Substitutions in a nanobody designed against a cyanobacterial glutaredoxin

The target is glutaredoxin from Cyanophyceae: MKITVVKKMKADGTLCRKSANVIDDLNRLGLVDQIDEFVVAEEHEPTSQGIALALKHNVDAAPFFIVEEGDSTRVYTTYFLFLKEIFNQEVSEDDEIAEIMAQNPDLSFI

The starting nanobody, numbered sequentially along its chain, is: EVQLVESGGGLVQAGDSLRLSCTASGRISSKASVAWFRQAPGKEREFVSVINLITDTRDYADSVRGRFSISADSAKNTVYLQMNSLKPEDTAVYYCAVSNNTRIVGRIDESDVDHWGQGTQVTVSS

Backbone model:
Amino acid sequence: MKITVVKKMKADGTLCRKSANVIDDLNRLGLVDQIDEFVVAEEHEPTSQGIALALKHNVDAAPFFIVEEGDSTRVYTTYFLFLKEIFNQEVSEDDEIAEIMAQNPDLSFI
Amino acid sequence: EVQLVESGGGLVQAGDSLRLSCTASGRISSKASVAWFRQAPGKEREFVSVINLITDTRDYADSVRGRFSISADSAKNTVYLQMNSLKPEDTAVYYCAVSNNTRIVGRIDESDVDHWGQGTQVTVSS
């Protein structure tokens, strides 16, 4: 199983807030050793590896997570879903729902 | 096996700029820290700068802060040290260093270094 984290970088060479928060959380959970590769999506650099991966997988936001296992590839755009499914982390239902609602604003009436 | 090759050193005058490059023969891990150290004649080798490739955070020795900047180009497997406003006290052999210790979040010590380059001479004349 190969796990790639695509992180978004601002023009000044620092991570965007959401990407930095995910990296900090992975460090806090001790999961960095289980990530195979970190790839940068530079906001204004169309040749960056992270932009190429976003286009390949039809993803319009970062961070996102690519999980390859044998011939299958799964792409997660929701960090807490990635944690729950890949690492069996206990994720608060409130945190998972909040992340899903942030990604899908039309669901806010539920 | 990873081999590190520094380039871009030379003789310059005070106030000049130089850019050092560190290129690896094998792929530098996207989880590595890459640092520059320097050693002036008769002095101990000292930390100059580091970039952590997990967090993309950077740090600098106080003596170079604001004048030097570190950056990485993963497509070229290369790390750069841009040195501006050079002073005679910057004269040293500059070494590239890589640490694969994923638990390091900031400045690395020499004991954490897995791979050293052979060094490149920088000489700043007054």
């Amino acid at each position: 199983m190969k796990i790639t984290v695509v992180k978004k970088m601002k023009a000044d060479g620092t991570l965007c807030r959401k990407s930095a928060n995910v990296i900090d959380d992975l460090n806090r959970l001790g999961l960095v050793d289980q990530i195979d590769e970190f790839v940068v999506a530079e906001e204004h650099e169309p040749t960056s590896q992270g932009i190429a991966l976003a286009l390949k997988h039809n993803v319009d936001a970062a961070p996102f997570f690519i999980v390859e296992e044998g011939d299958s590839t799964r792409v997660y755009t929701t960090y807490f879903l990635f944690l729950k499914e890949i690492f069996n982390q206990e994720v608060s239902e409130d945190d998972e729902i909040a992340e899903i609602m942030a990604q899908n604003p039309d669901l806010s009436f539920i | 096996e990873v081999q590190l090759v520094e380039s871009g050193g030379g003789l310059v005058q005070a106030g000049d700029s130089l850019r050092l490059s560190c290129t690896a023969s094998g792929r530098i891990s996207s989880k590595a820290s890459v640092a520059w150290f320097r050693q002036a004649p008769g002095k101990e080798r000292e930390f100059v700068s580091v970039i952590n490739l997990i967090t993309d955070t950077r740090d600098y020795a106080d003596s170079v802060r604001g004048r030097f900047s570190i950056s990485a180009d993963s497509a070229k497997n290369t790390v750069y040290l841009q040195m501006n406003s050079l002073k005679p006290e910057d004269t040293a052999v500059y070494y590239c260093a890589v640490s694969n210790n994923t638990r390091i979040v900031g400045r690395i010590d020499e004991s954490d270094v897995d791979h050293w380059g052979q060094g490149t001479q920088v000489t700043v004349s007054s």

All structures and effects described here come from computation and not from experiment.

The predicted affinity of the S30T+T102G variant falls far behind that of the baseline, the best design so far and here the starting nanobody. In the baseline, S30 of CDR1 rests against target F38 and hydrogen bonds to its backbone, while T102 of CDR3 hydrogen bonds to target D33. Threonine adds a methyl group and glycine removes a side chain, but the variant has no reliable pose to show which matters.

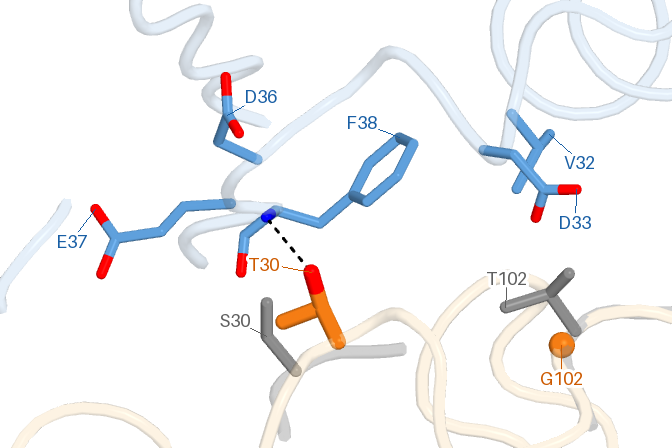
S30T+T102G near target D33 and F38, with old side chains in gray, new ones in orange and target residues in blue. Only one of the repeated predictions is pictured each time, with dashes for its possible hydrogen bonds; the text goes by what most predictions agree on, which may be fewer bonds.

Carrying L53P+I54V, the modelled complex appears much less stable than the baseline. Both original CDR2 residues hydrogen bond through their backbones to target K7, and I54 also lies against target F38. No convincing arrangement emerges, perhaps because proline constrains this backbone or valine fills less space.

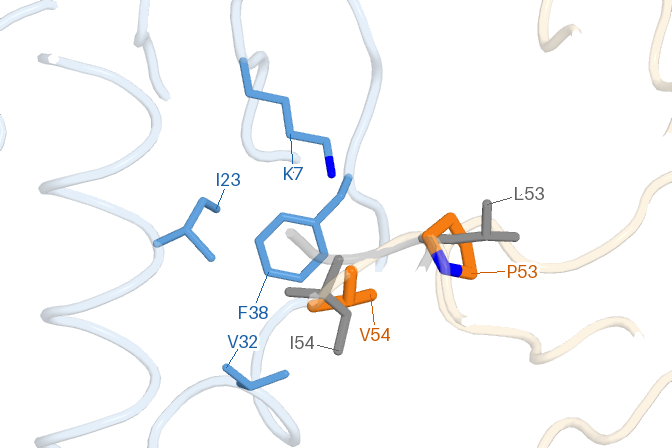
L53P+I54V with target K7, I23, V32 and F38.

Swapped into the baseline, T102N+R103N severely impairs predicted binding and leaves the docking uncertain. Asparagine could in principle replace the hydrogen bond from T102 to target D33, and R103 has no persistent target contact, so the contacts do not explain the loss.

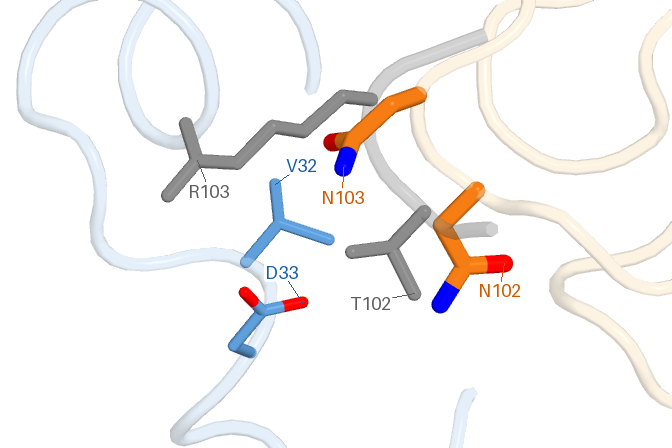
T102N+R103N beside target V32 and D33.

The K31Y+I54K+R58Q+T102Y variant comes out far behind in predicted affinity, with no dependable pose. In the baseline, K31 of CDR1 lies against target F38 and hydrogen bonds to the backbone of target V32, D33 and I35, while R58 of CDR2 bonds to that of target G13. Both positions lose their positive charge, a charge replaces the hydrophobic I54, and a bulky ring replaces T102. Any of these could be responsible.

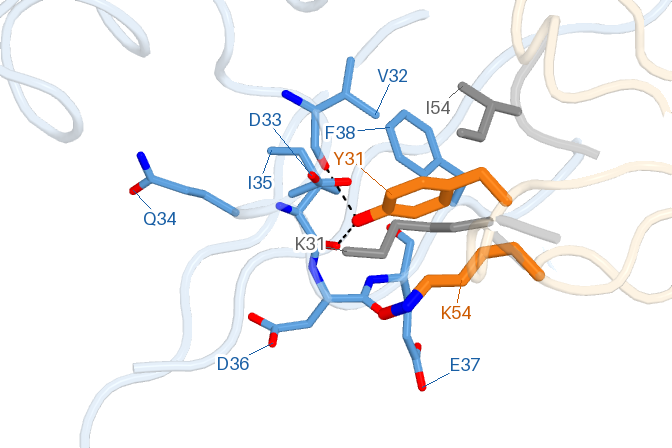
K31Y+I54K beside the target segment from V32 to F38.

With T55S+D56F+T102N+I104V, the predicted complex appears more stable, and this variant becomes the baseline. D56 of CDR2 formed a salt bridge with target K7 and touched target M9 and L15. F56 gives up the charge but packs against all of these and target V40, suggesting that the patch suits a large nonpolar group. S55 only grazes the target, as T55 did. V104 of CDR3 gains contact with target N27, and the unchanged I54 with target I23. N102 preserves the bond to target D33, which points to R103N as the likelier problem in the earlier pair.

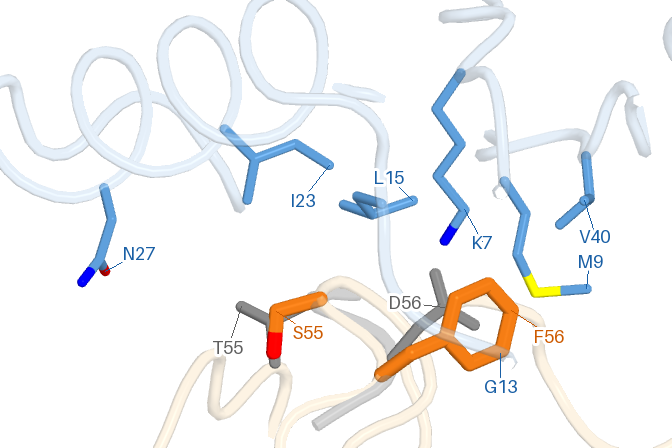
T55S+D56F among target K7, M9, L15, I23 and V40.

Introducing K31V+F56M+R58I+V104W greatly weakens predicted binding, and no pose can be trusted. Valine and isoleucine cannot supply the side-chain hydrogen bonds of K31 and R58. Methionine lacks the flat ring of F56, and tryptophan may crowd the place where V104 meets target N27.

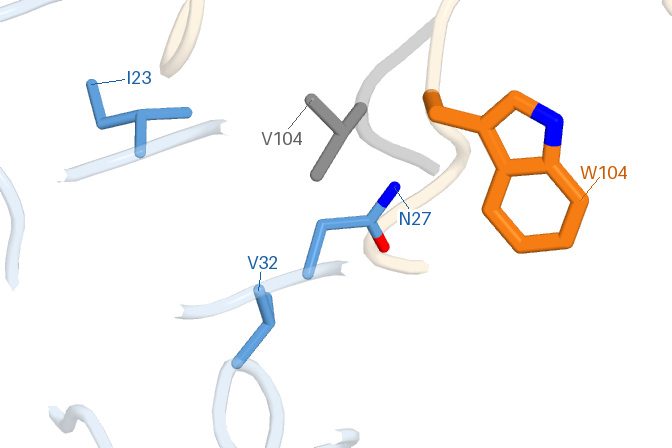
V104W, overlaid on the baseline pose, with target I23, N27 and V32.

In predicted affinity, the R27K+V105S variant comes out ahead and is adopted as the baseline. Binder K27 in CDR1 keeps the salt bridge that arginine made with target E37, and position 105 in CDR3 has no lasting target contact before or after. The neighbouring V104 now reaches target I23, so the benefit may be an indirect adjustment of the loop.

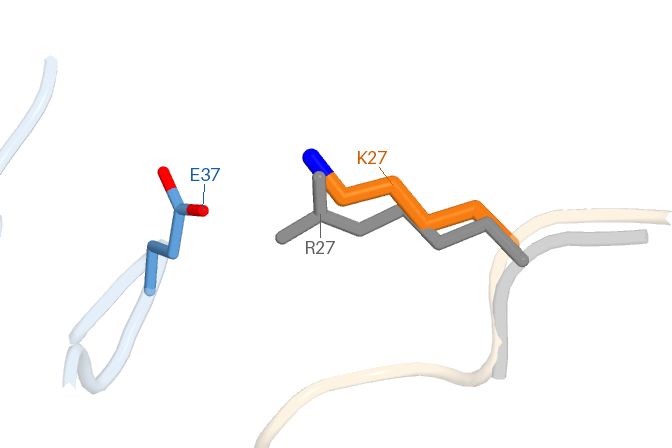
Binder R27K opposite target E37.

Carrying K27R+N102P, the modelled complex appears less stable than the baseline. The salt bridge to target E37 survives, but P102 cannot donate the hydrogen bond that N102 gave to target D33 and only brushes target V32 and D33. Binder K31 also loses its bond to the target V32 backbone. These polar losses plausibly account for the decline.

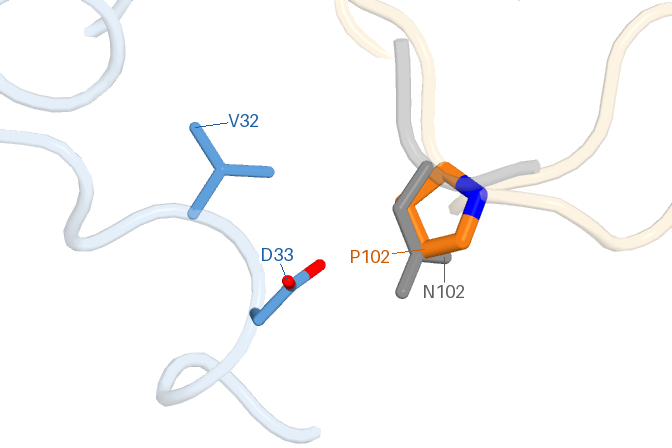
N102P next to target V32 and D33.

Placed in the baseline, I54M+S55V sharply impairs predicted binding. M54 retains the contacts of isoleucine and extends to target V32, while V55 packs against target L15 and I23, which serine only grazed. Binder V104, however, loses target I23. Added bulk in CDR2 may displace CDR3, and the wider contact evidently brings no better fit.

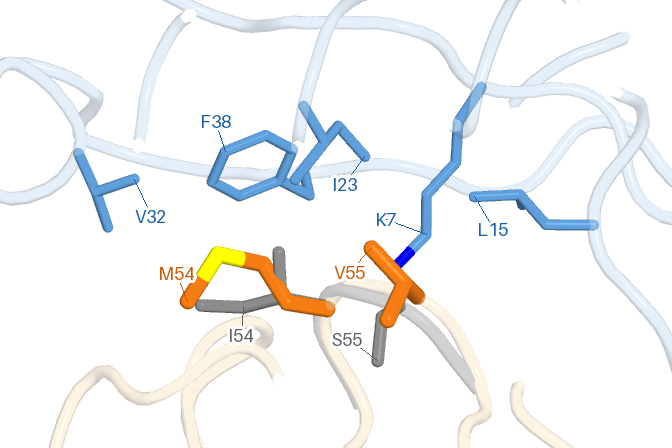
I54M+S55V with target K7, L15, I23, V32 and F38.

The computed affinity of the S30Y+K31D variant trails the baseline by a wide margin, and its placement is unresolved. Tyrosine puts a large ring where the small S30 meets target F38. Aspartate reverses the charge of K31 and cannot donate hydrogen bonds to the target backbone, in a stretch already made acidic by target D33, D36 and E37.

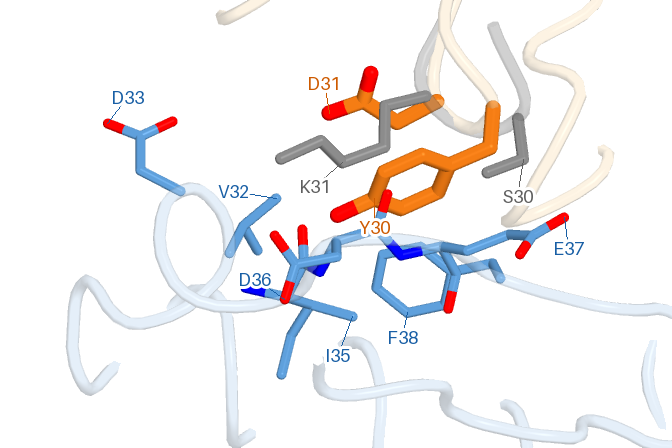
S30Y+K31D, overlaid on the baseline pose, with target V32, D33 and I35 to F38.

With I54L+V104R, the predicted complex appears far less stable. L54 keeps the contacts of isoleucine and adds target V32, which binder K31 now also touches. R104 retains target N27 but loses target I23, and binder F56 no longer lies against target K7. Altered branching at 54 or a long charged chain at 104 may unsettle the shared packing around target I23.

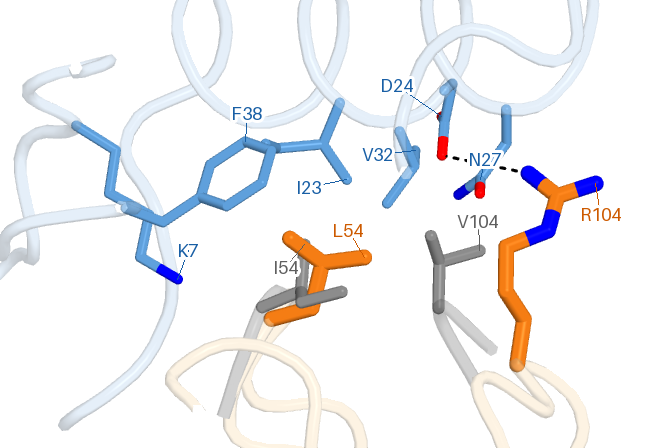
I54L+V104R with target K7, I23, N27, V32 and F38.

Swapped into the baseline, K27R+S55T+V104I+D109Y impairs predicted binding. R27 still pairs with target E37, T55 touches the target only lightly, and position 109 in CDR3 makes no regular contact as either residue. I104 keeps target N27 but loses target I23, and binder R58 loses its bond to target G13. The slightly larger residues at 55 and 104 may shift the loops.

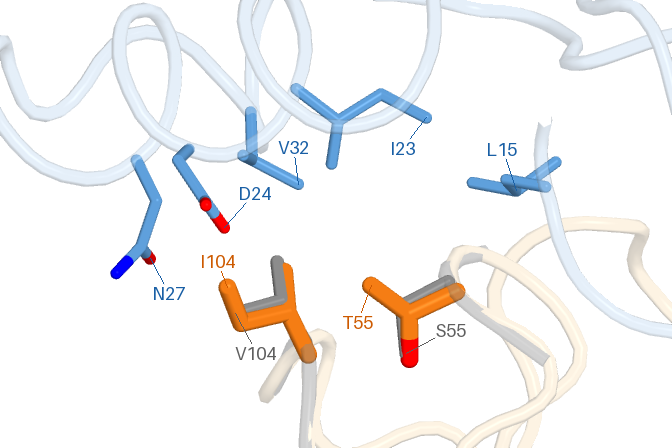
S55T+V104I near target L15, I23, N27 and V32.

The L53R+I54S+R58A+N102L variant comes out far behind in predicted affinity and finds no credible pose. Serine removes most of the hydrophobic surface that I54 presents to target I23 and F38, and R53 brings a positive charge near target K7. A58 and L102 lack the side-chain donors that served target G13 and D33.

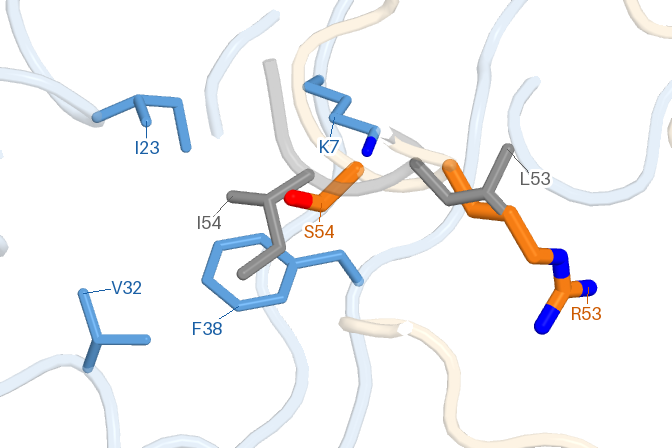
L53R+I54S, overlaid on the baseline pose, with target K7, I23, V32 and F38.

Carrying I54V+S55T, the modelled complex appears much less stable, although both substitutions are conservative. V54 and T55 touch the same target residues as their predecessors, and the only contact lost is between binder V104 and target I23. This hardly explains so large a drop, though it suggests a sensitivity to exact shape.

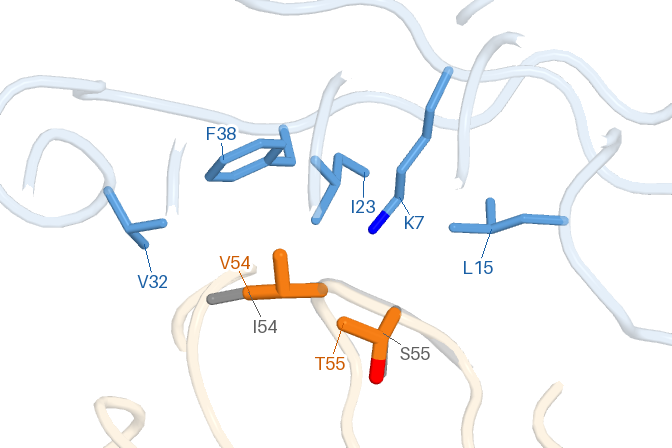
I54V+S55T with target K7, L15, I23, V32 and F38.

Introducing K31M+R58N greatly reduces predicted binding and leaves no reliable pose. Methionine approximates the length of lysine but lacks the amino group suited to the backbone of target V32 and I35. Asparagine remains polar but may be too short to reach target G13.

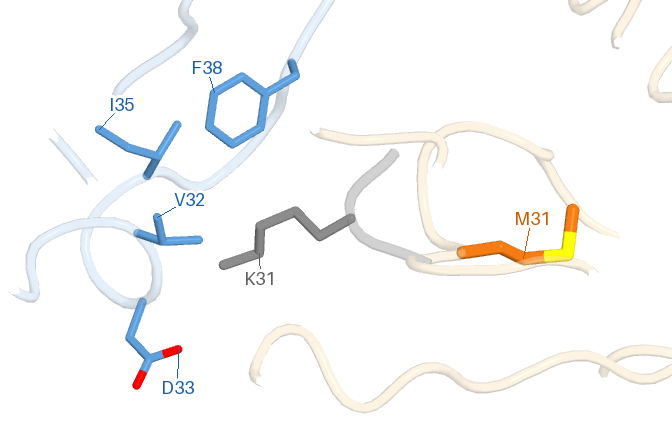
K31M, overlaid on the baseline pose, with target V32, D33, I35 and F38.

Set against the baseline, the S30H+L53D+S55Q+F56N variant has a far lower predicted affinity and no settled docking. The small serines at 30 and 55 become larger, and position 53 becomes charged. Asparagine also removes the ring that covered target K7, M9, L15 and V40. The individual effects cannot be separated.

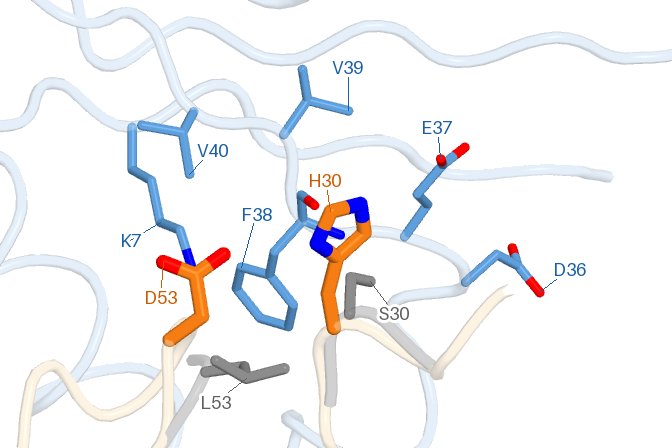
S30H+L53D, overlaid on the baseline pose, with target K7 and D36 to V40.

With S55G+N102L, the predicted complex appears far less stable. G55 remains marginal to the interface, though it may loosen CDR2. L102 rests against target D33 without hydrogen bonding to it, and binder K31 loses its bond to target V32, as it did alongside P102. A nonpolar side chain seems a poor partner for this carboxylate.

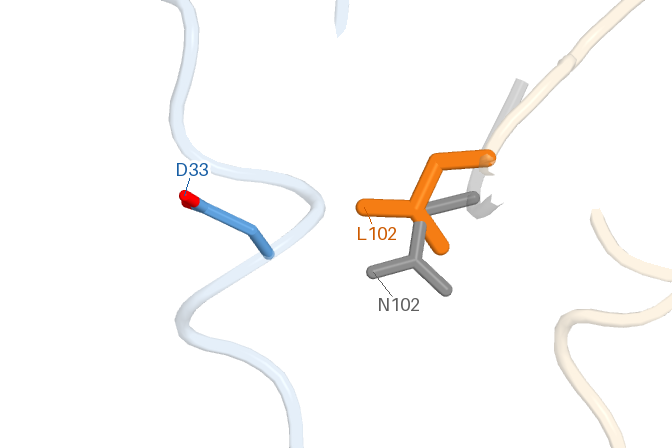
N102L against target D33.

Swapped into the baseline, T57R+D112E boosts predicted binding and is retained. T57 in CDR2 had no consistent target contact, whereas the longer, positive R57 forms a salt bridge with target D24. Binder K31 also recovers the bond to the target D33 backbone seen in the starting design. Position 112 in CDR3 makes no lasting contact either way, so the salt bridge is the likelier source of the gain, although it is not tested alone.

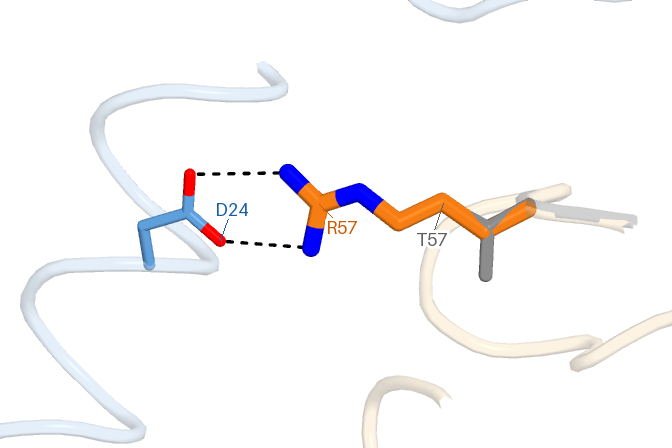
T57R opposite target D24.

The best design overall carries R27K+T55S+D56F+T57R+T102N+I104V+V105S+D112E, has a confidently modelled interface and is predicted to bind far better than the starting nanobody. Its sequence is: EVQLVESGGGLVQAGDSLRLSCTASGKISSKASVAWFRQAPGKEREFVSVINLISFRRDYADSVRGRFSISADSAKNTVYLQMNSLKPEDTAVYYCAVSNNNRVSGRIDESEVDHWGQGTQVTVSS

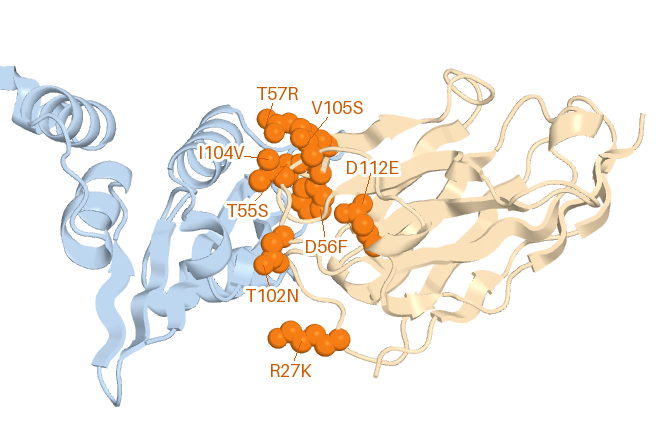
The final complex, with the target in pale blue, the binder in pale orange and side chains that differ from the start as orange spheres.

Because every variant combines substitutions, the preferences at single positions remain inferences. The predictions favor a closely fitted hydrophobic centre, with binder I54 against target I23 and F38, an aromatic F56 over target K7, M9, L15 and V40, and a compact V104 against target I23 and N27. The backbone at binder positions 53 and 54 should remain able to bond to target K7, with a small serine at 55 beside it.

Around this centre, the predictions favor hydrogen-bond donors and positive charges: a small S30 at target F38, K31 at the backbone of target V32, D33 and I35, R57 at target D24, R58 at target G13, and N102 at target D33. They disfavor variants that replace K31 or R58, put a nonpolar residue at 102, enlarge positions 30, 55 or 104, or exchange I54, even for a close relative.